# Redesigning an antibody Fv against a periplasmic divalent cation tolerance protein

Target sequence: MPDDILIVLTTHPEREGAERLAEKLVQKKLAACVNILGRMTSIYPWKGRIERGEEHQMVIKTSTRRYAELEALVRREHPYELPEILTLPVIGGLIEYLDWIQTCTD

Starting Fv: VH: EVQLVESGGGLVQPGRSLRLSCAASGFTVNDSVMHWVRQAPGKGLEWVSGISAGSALIDYADSVKGRFTISRDNAKNSLYLQMNSLRAEDTALYYCAKGEAEGPFTARYMLYWGQGTLVTVSS VL: DIQMTQSPSSLSASVGDRVTITCRASQSVGKALNWFQHKPGKAPKLLIYGASNLLSGVPSRFSGSGSGTDFTLTISSLQPEDFATYYCQQNVKLLDNTFGQGTKLEIK

Modelled complex:
Amino acid sequence: MPDDILIVLTTHPEREGAERLAEKLVQKKLAACVNILGRMTSIYPWKGRIERGEEHQMVIKTSTRRYAELEALVRREHPYELPEILTLPVIGGLIEYLDWIQTCTD
Amino acid sequence: EVQLVESGGGLVQPGRSLRLSCAASGFTVNDSVMHWVRQAPGKGLEWVSGISAGSALIDYADSVKGRFTISRDNAKNSLYLQMNSLRAEDTALYYCAKGEAEGPFTARYMLYWGQGTLVTVSS
Amino acid sequence: DIQMTQSPSSLSASVGDRVTITCRASQSVGKALNWFQHKPGKAPKLLIYGASNLLSGVPSRFSGSGSGTDFTLTISSLQPEDFATYYCQQNVKLLDNTFGQGTKLEIK
């Protein structure tokens, strides 16, 4: 079976916390790279009202075989009870870069 | 009205076991983050254990890991702490607490507490 | 893993005084810092969440400030009912929410 590459999206309320989570993911070989974007506004419904909060988007590059462990670590380290954790399949890309992701998460 | 009532405390010898209960009303325990926090005589508050909604996450303080087990019974709307291999340093007033949040994507804080149940571990 | 250290351990003050209690974290907790009041024979009472957000029903003489590693609880004009032990607590993760050792505020 070919090894699949995933983009995993999650958010974090604090930049420093996002950096700590990203470092743990890379150190444990659960991610090859984590991008942490600038502060953004999130808008969502809550108890009949539209609420807003401020967060940082995290973009995680990983392999499918590491996803279950990645999800578990994110949940354990996260301040939210229901953190955003979404997967996007990578349908293609620069072969050497995809191979690098596989190597980092082996 | 949210209420938490702890029970099951008492005097017990070192090495023995005890099970604490926390009966909840005004909310569903299974939908909530729940905690046990203790205070030893003359000491400060110490987080002991917690359990997330649906029991997806469970964690323990290092001082009790391997000896204590947190659980809940959804039919009885109750939280439990099974305490095995008790030691003198486990002597404390044990509180249960409910996590609350301003939204699903915010941190939770311990808003509601019970009055505590006393555990004394001595010979 | 995150150690919370409060200062001072105890404090004597008179009604009407301005009181300041500090809390230091061993690593950054951002704004994930709460303050509790605890009186003998009662359950702990949340005062402030998110470093500076006053809980509804808590008197406006209480305020909190700080982010990262250094935090302050201030009582602007001490009242008789404010004599208690105060705790900071970090809540960086959903679970494992550790407390400071407490600051006992006594009547002078």

The target was a periplasmic divalent cation tolerance protein from Pseudomonadota. The site included the strand residues Tyr44 and Trp46, the helical residues Glu16, Arg20, Arg75, Arg76 and Glu77, and a loop running through His78, Pro79, Tyr80 and Glu81.

All structures and binding outcomes here are predictions, with no experimental measurements behind them. Residues are numbered sequentially along each chain, and antibody residues are marked heavy-chain or light-chain. Each variant was compared with the parent, the best design up to that point.

## 1. Heavy-chain Ala53Ser + Leu57Ile

The modelled interface was essentially unchanged. In CDR-H2, serine kept alanine's backbone hydrogen bond to target Glu81 and added a side-chain bond to it. Isoleucine lay against target Arg75 and Arg76, as leucine had. The extra bond brought no net gain in this pairing, and the parent was kept.

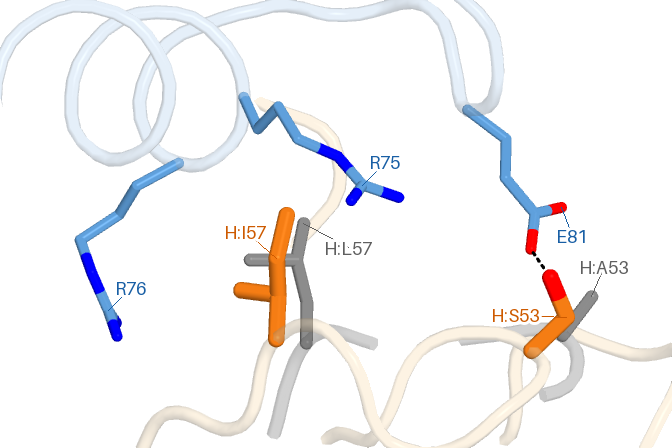
Heavy-chain Ala53Ser + Leu57Ile beside target Arg75, Arg76 and Glu81, with old side chains gray, new ones orange and target residues blue. Throughout, dashed lines are the polar contacts of just the one model drawn; a bond that most other predictions lack is treated as absent in the text.

## 2. Heavy-chain Glu100Tyr + light-chain Leu94Val

This pair was predicted to be harmful and was dropped. In the parent, light-chain Leu94 of CDR-L3 made a backbone-to-backbone hydrogen bond with target His78 and rested on Glu81, while heavy-chain Glu100 of CDR-H3 only grazed target Lys47. The variant could not be placed reliably. Shorter, β-branched valine may fit poorly against the target loop, but the tyrosine could also be responsible.

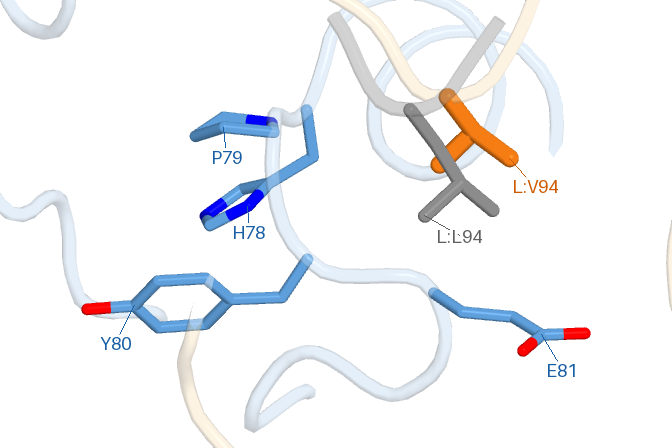
Light-chain Leu94Val with target His78, Pro79, Tyr80 and Glu81.

## 3. Heavy-chain Ile58Val

The change was predicted to be harmless. Both isoleucine and valine made only marginal contact with target Arg76, so trimming this CDR-H2 side chain probably removed little that mattered. The parent stayed.

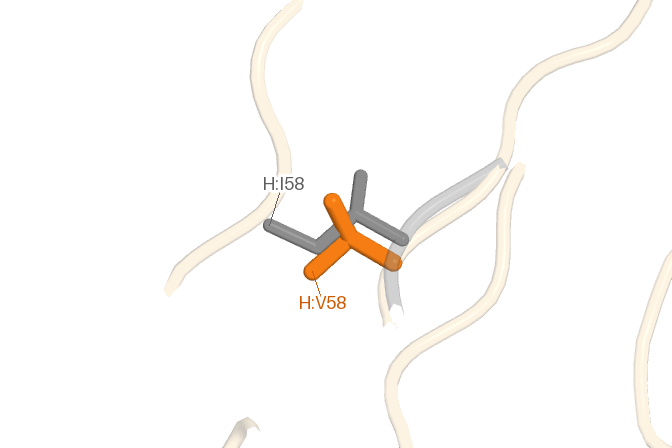
Heavy-chain Ile58Val, with no target residue close enough to be drawn.

## 4. Heavy-chain Ile58Asn

By the score, the variant was level with the parent and did not replace it. The faint contact with target Arg76 became a backbone hydrogen bond, while light-chain Lys93 came near target Lys24, a like charge. These effects may have cancelled, or position 58 may simply be too peripheral to matter much.

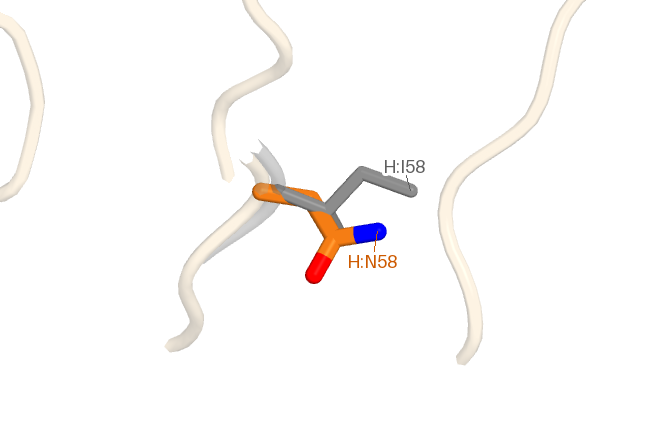
Heavy-chain Ile58Asn, with no target residue near enough to show.

## 5. Heavy-chain Phe105Tyr

The model rated this variant about as likely to bind as the parent, which was retained. Phenylalanine in CDR-H3 packed against target Tyr44 and Tyr80 and made a backbone hydrogen bond to Tyr80. Tyrosine preserved all of this and also reached target Glu55. The shared aromatic ring apparently did the work, with the hydroxyl merely tolerated.

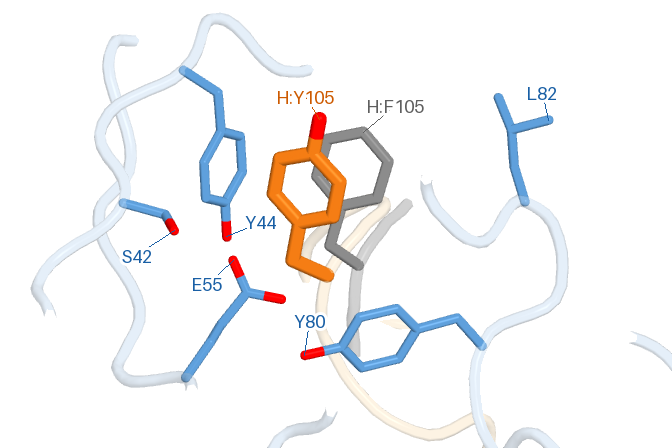
Heavy-chain Phe105Tyr among target Ser42, Tyr44, Glu55, Tyr80 and Leu82.

## 6. Light-chain Ser28Asp

The modelled interface deteriorated, and the change was discarded. Serine in CDR-L1 had hydrogen-bonded to target Glu16 and made a backbone bond to Arg20. Aspartate gave no dependable pose. A likely reason is that it replaced a hydroxyl able to donate to Glu16 with a carboxylate that would repel it.

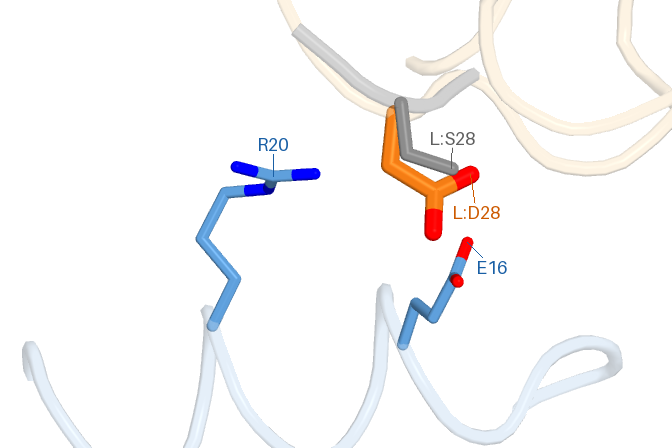
Light-chain Ser28Asp laid onto the parent's pose, with target Glu16 and Arg20.

## 7. Light-chain Leu94Arg

This variant was less likely to bind, by the model, and was set aside. Leucine's backbone bond to target His78 and its packing on Glu81 gave way to an uncertain placement. Although arginine could in principle pair with Glu81, its long, charged side chain may fit badly here, with target Arg75 also nearby.

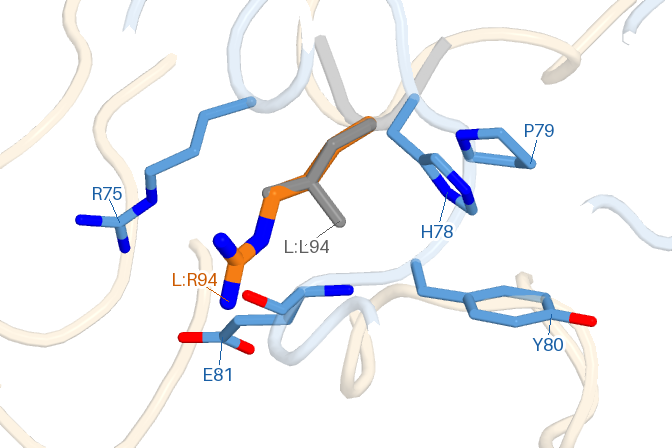
Light-chain Leu94Arg laid onto the parent's pose, with target Arg75, His78, Pro79, Tyr80 and Glu81.

## 8. Heavy-chain Glu102Arg + light-chain Lys93Ser

The pair was inferior by the score, so the parent stood. Heavy-chain Glu102 had made a backbone hydrogen bond to target Trp46, and light-chain Lys93 had lain along target Glu77 in a salt bridge. No trustworthy pose emerged for the variant. Serine cannot form that bridge, but the charge reversal in CDR-H3 may have contributed too.

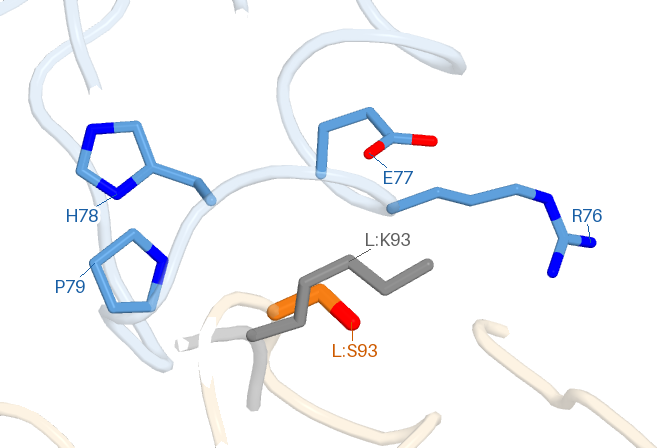
Light-chain Lys93Ser with target Arg76, Glu77, His78 and Pro79.

## 9. Heavy-chain Gly103Leu

The predicted effect was neutral, and the change was not adopted. Glycine in CDR-H3 had just brushed target Trp46, whereas leucine packed against target Glu51. Light-chain Lys31 gained a backbone hydrogen bond to target Glu14, but target Glu81 lost its packing with heavy-chain Val33 and its salt bridge with heavy-chain Arg108. Gains and losses may have balanced.

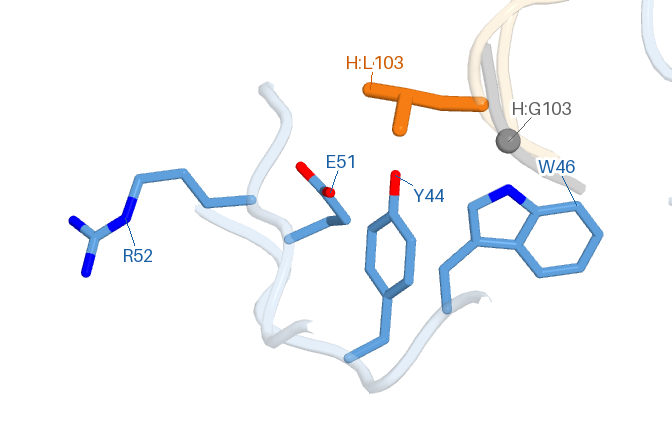
Heavy-chain Gly103Leu with target Tyr44, Trp46, Glu51 and Arg52.

## 10. Heavy-chain Phe105Tyr + light-chain Lys93Gly

The modelled interface deteriorated sharply, and neither change was kept. The complex was too uncertain to assign contacts. Since heavy-chain Phe105Tyr alone had been harmless in the same parent, suspicion fell on the glycine, or on the combination. Glycine gives up lysine's packing and salt bridge with target Glu77, and may also loosen CDR-L3.

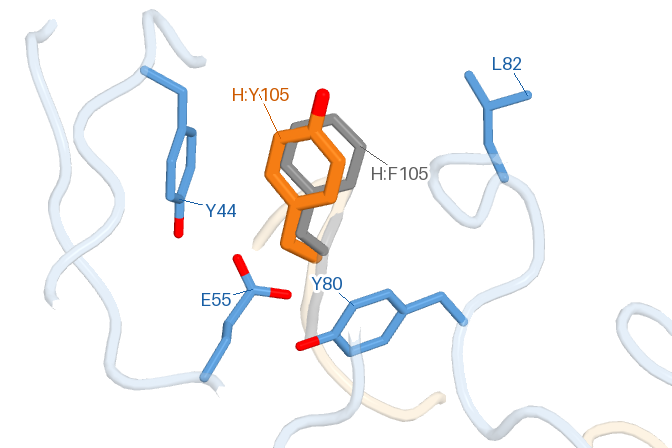
Heavy-chain Phe105Tyr with target Tyr44, Glu55, Tyr80 and Leu82.

## 11. Heavy-chain Asp59Ser + Phe105Met

By the model, this variant was far less likely to bind, and it was dropped. Asp59 in CDR-H2 had scarcely reached target Arg76, whereas Phe105 had sat against target Tyr44 and Tyr80. The new pose was unreliable. Flexible methionine may be a poor substitute for a flat ring against those tyrosines, although the loss of aspartate's charge was not tested separately.

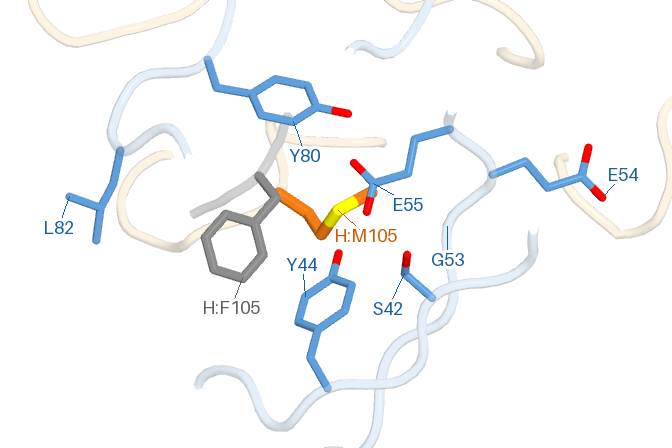
Heavy-chain Phe105Met with target Ser42, Tyr44, Gly53, Glu54, Glu55, Tyr80 and Leu82.

## 12. Heavy-chain Glu102Trp + light-chain Leu94Arg

These changes were predicted to be harmful and were not carried forward. Without a credible pose, the parent's backbone bonds from these positions to target Trp46 and His78 could not be traced. Light-chain Leu94Arg had already been unfavorable alone, so the result said little about tryptophan beyond its failure to compensate.

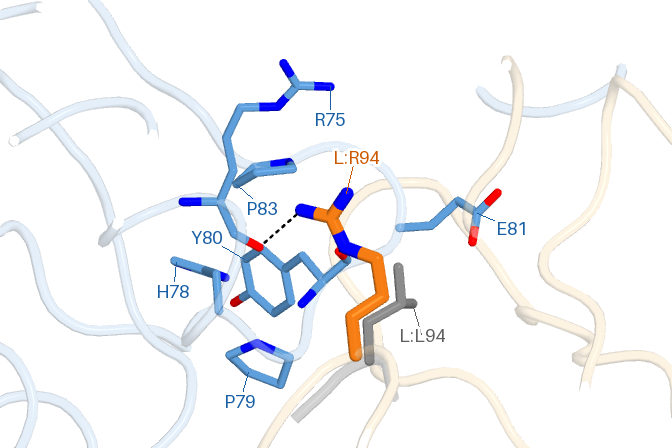
Light-chain Leu94Arg with target Arg75, His78, Pro79, Tyr80, Glu81 and Pro83.

## 13. Heavy-chain Pro104Ile

The modelled interface improved, and this variant became the parent. Isoleucine in CDR-H3 kept proline's packing against target Tyr44 and Trp46 and added a backbone hydrogen bond to Tyr44. Heavy-chain Phe105 gained contact with target Ser42 and Glu55, and heavy-chain Glu100 formed a salt bridge with target Lys47, although heavy-chain Glu102 lost its bond to Trp46. Removing proline's ring plausibly let the loop settle while keeping a hydrophobic side chain on the aromatic surface.

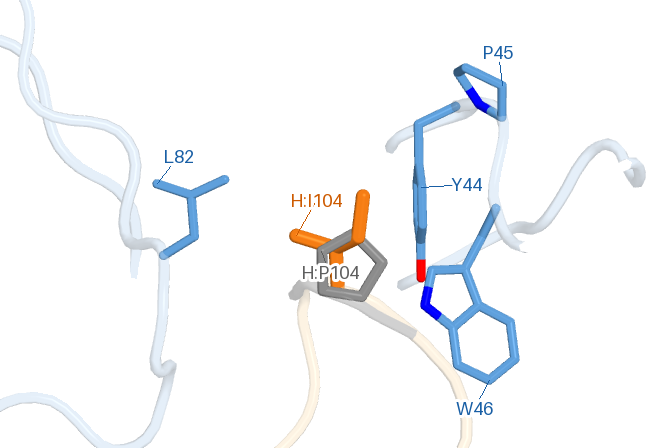
Heavy-chain Pro104Ile with target Tyr44, Pro45, Trp46 and Leu82.

## 14. Heavy-chain Arg108Pro

The variant was superior by the score and became the next parent. Arginine in CDR-H3 had formed a salt bridge with target Glu81, while proline only skimmed Pro79 and Glu81. Also lost were heavy-chain Val33's packing on Glu81, heavy-chain Ile104's bond to target Tyr44 and light-chain Leu94's packing on Pro79. The contacts did not explain the gain. Proline may have steadied the loop in a useful shape.

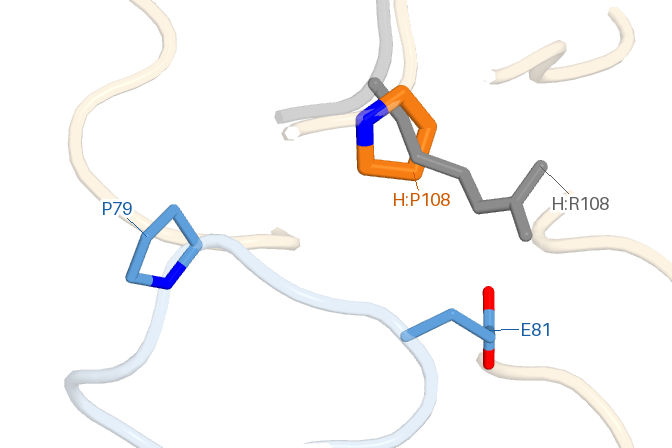
Heavy-chain Arg108Pro with target Pro79 and Glu81.

## 15. Heavy-chain Ser52Asn

This change was predicted to be harmless, and the parent remained. Serine in CDR-H2 had been at the fringe of target Glu81. Asparagine also approached target Arg75 but engaged neither residue closely, which may explain the lack of effect.

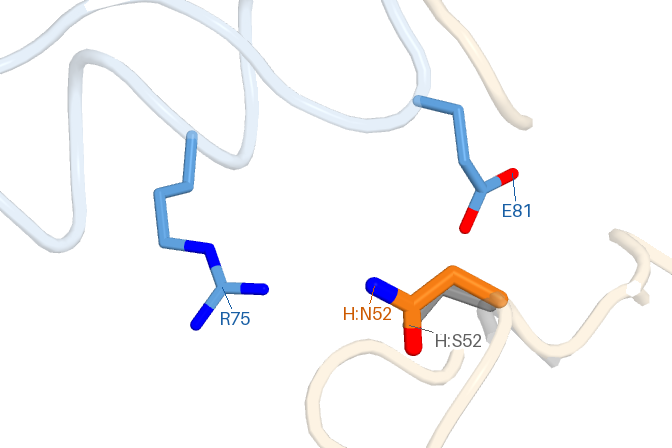
Heavy-chain Ser52Asn with target Arg75 and Glu81.

## 16. Heavy-chain Ile104Pro

Restoring proline made the design less likely to bind, by the model, so isoleucine stayed. Both residues packed against target Tyr44 and Trp46, leaving no obvious explanation in the contacts. The backbone bond to Tyr44 was already absent from this parent, so isoleucine's advantage more probably lay in side-chain fit or backbone freedom.

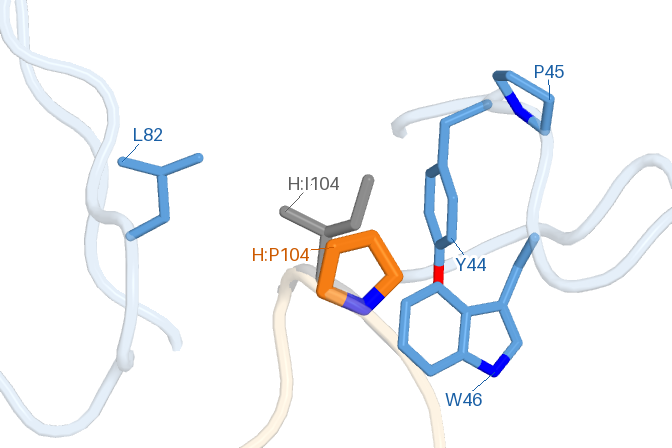
Heavy-chain Ile104Pro with target Tyr44, Pro45, Trp46 and Leu82.

## 17. Heavy-chain Gly103Ala + light-chain Ala32Leu

Together these were predicted to be helpful, and both were carried forward. Heavy-chain Ala103 packed against target Tyr44, Trp46 and Glu51, where glycine had only grazed the aromatic residues. In CDR-L1, light-chain Leu32 rested on target Glu14 and Pro79, where alanine had hardly reached Glu14. Light-chain Ser28 gained packing on target Glu16, while heavy-chain Phe105 lost its contact with target Glu55. Both changes appeared to fill gaps with nonpolar atoms, but their contributions could not be separated.

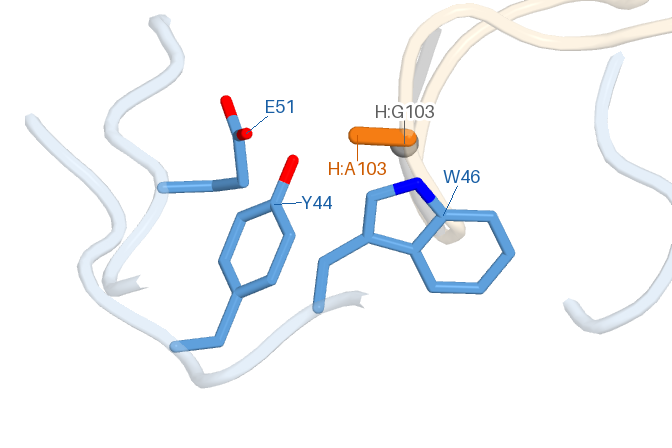
Heavy-chain Gly103Ala with target Tyr44, Trp46 and Glu51.

## 18. Heavy-chain Ala103Met + Ala107Asp

The variant was greatly inferior by the score and was discarded. Its contacts did not show why: Met103 still lay against target Tyr44, Trp46 and Glu51, and Asp107, also in CDR-H3, still met target Pro79. Pressing a carboxylate against nonpolar proline could be costly. Methionine might also crowd its site, although leucine had been tolerated there in an earlier parent.

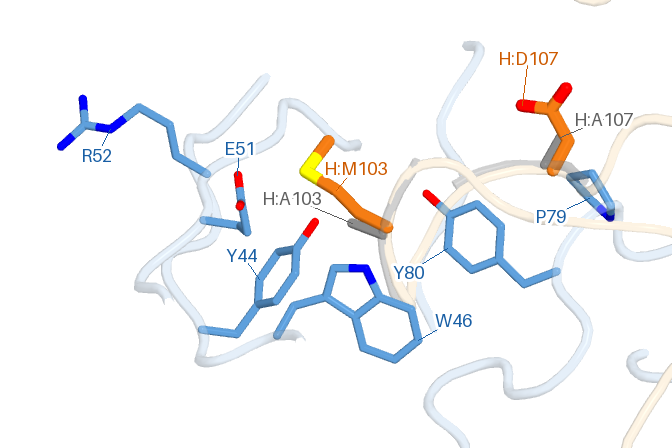
Heavy-chain Ala103Met + Ala107Asp with target Tyr44, Trp46, Glu51, Arg52, Pro79 and Tyr80.

## The final design

Variant 17 was the best overall, carrying heavy-chain Gly103Ala + Pro104Ile + Arg108Pro and light-chain Ala32Leu. It was far superior to the start by the score, and its interface was predicted with confidence.

Final Fv: VH: EVQLVESGGGLVQPGRSLRLSCAASGFTVNDSVMHWVRQAPGKGLEWVSGISAGSALIDYADSVKGRFTISRDNAKNSLYLQMNSLRAEDTALYYCAKGEAEAIFTAPYMLYWGQGTLVTVSS VL: DIQMTQSPSSLSASVGDRVTITCRASQSVGKLLNWFQHKPGKAPKLLIYGASNLLSGVPSRFSGSGSGTDFTLTISSLQPEDFATYYCQQNVKLLDNTFGQGTKLEIK

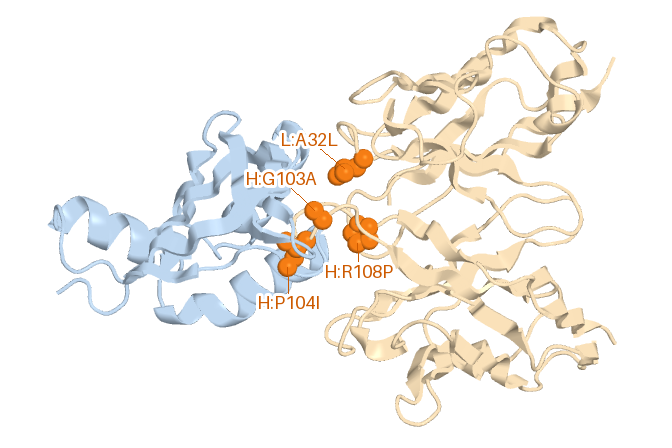
The whole final complex, with the target pale blue, the binder pale orange and side chains that differ from the start as orange spheres.

## What this target wants from a binder

The predictions favor a nonpolar CDR-H3 surface against target Tyr44, Trp46, Pro79 and Tyr80. In the heavy chain, that means isoleucine over proline at 104, an aromatic ring at 105 and proline over arginine at 108, where the salt bridge to Glu81 was dispensable. Alanine at heavy-chain 103 and leucine at light-chain 32 were favored as a pair.

The predictions also favor keeping light-chain Ser28 by target Glu16 and Arg20, Lys93 paired with Glu77, and Leu94 against His78 and Glu81. In CDR-H2, heavy-chain Ala53 met target Glu81 and Leu57 covered Arg75 and Arg76, while modest changes at 52, 53, 57 and 58 made little difference.

The clearest changes to avoid are aspartate at light-chain 28 and arginine at light-chain 94. Removing light-chain Lys93, replacing the ring at heavy-chain 105 with methionine and putting aspartate at heavy-chain 107 also look risky, though each was tested only alongside another change.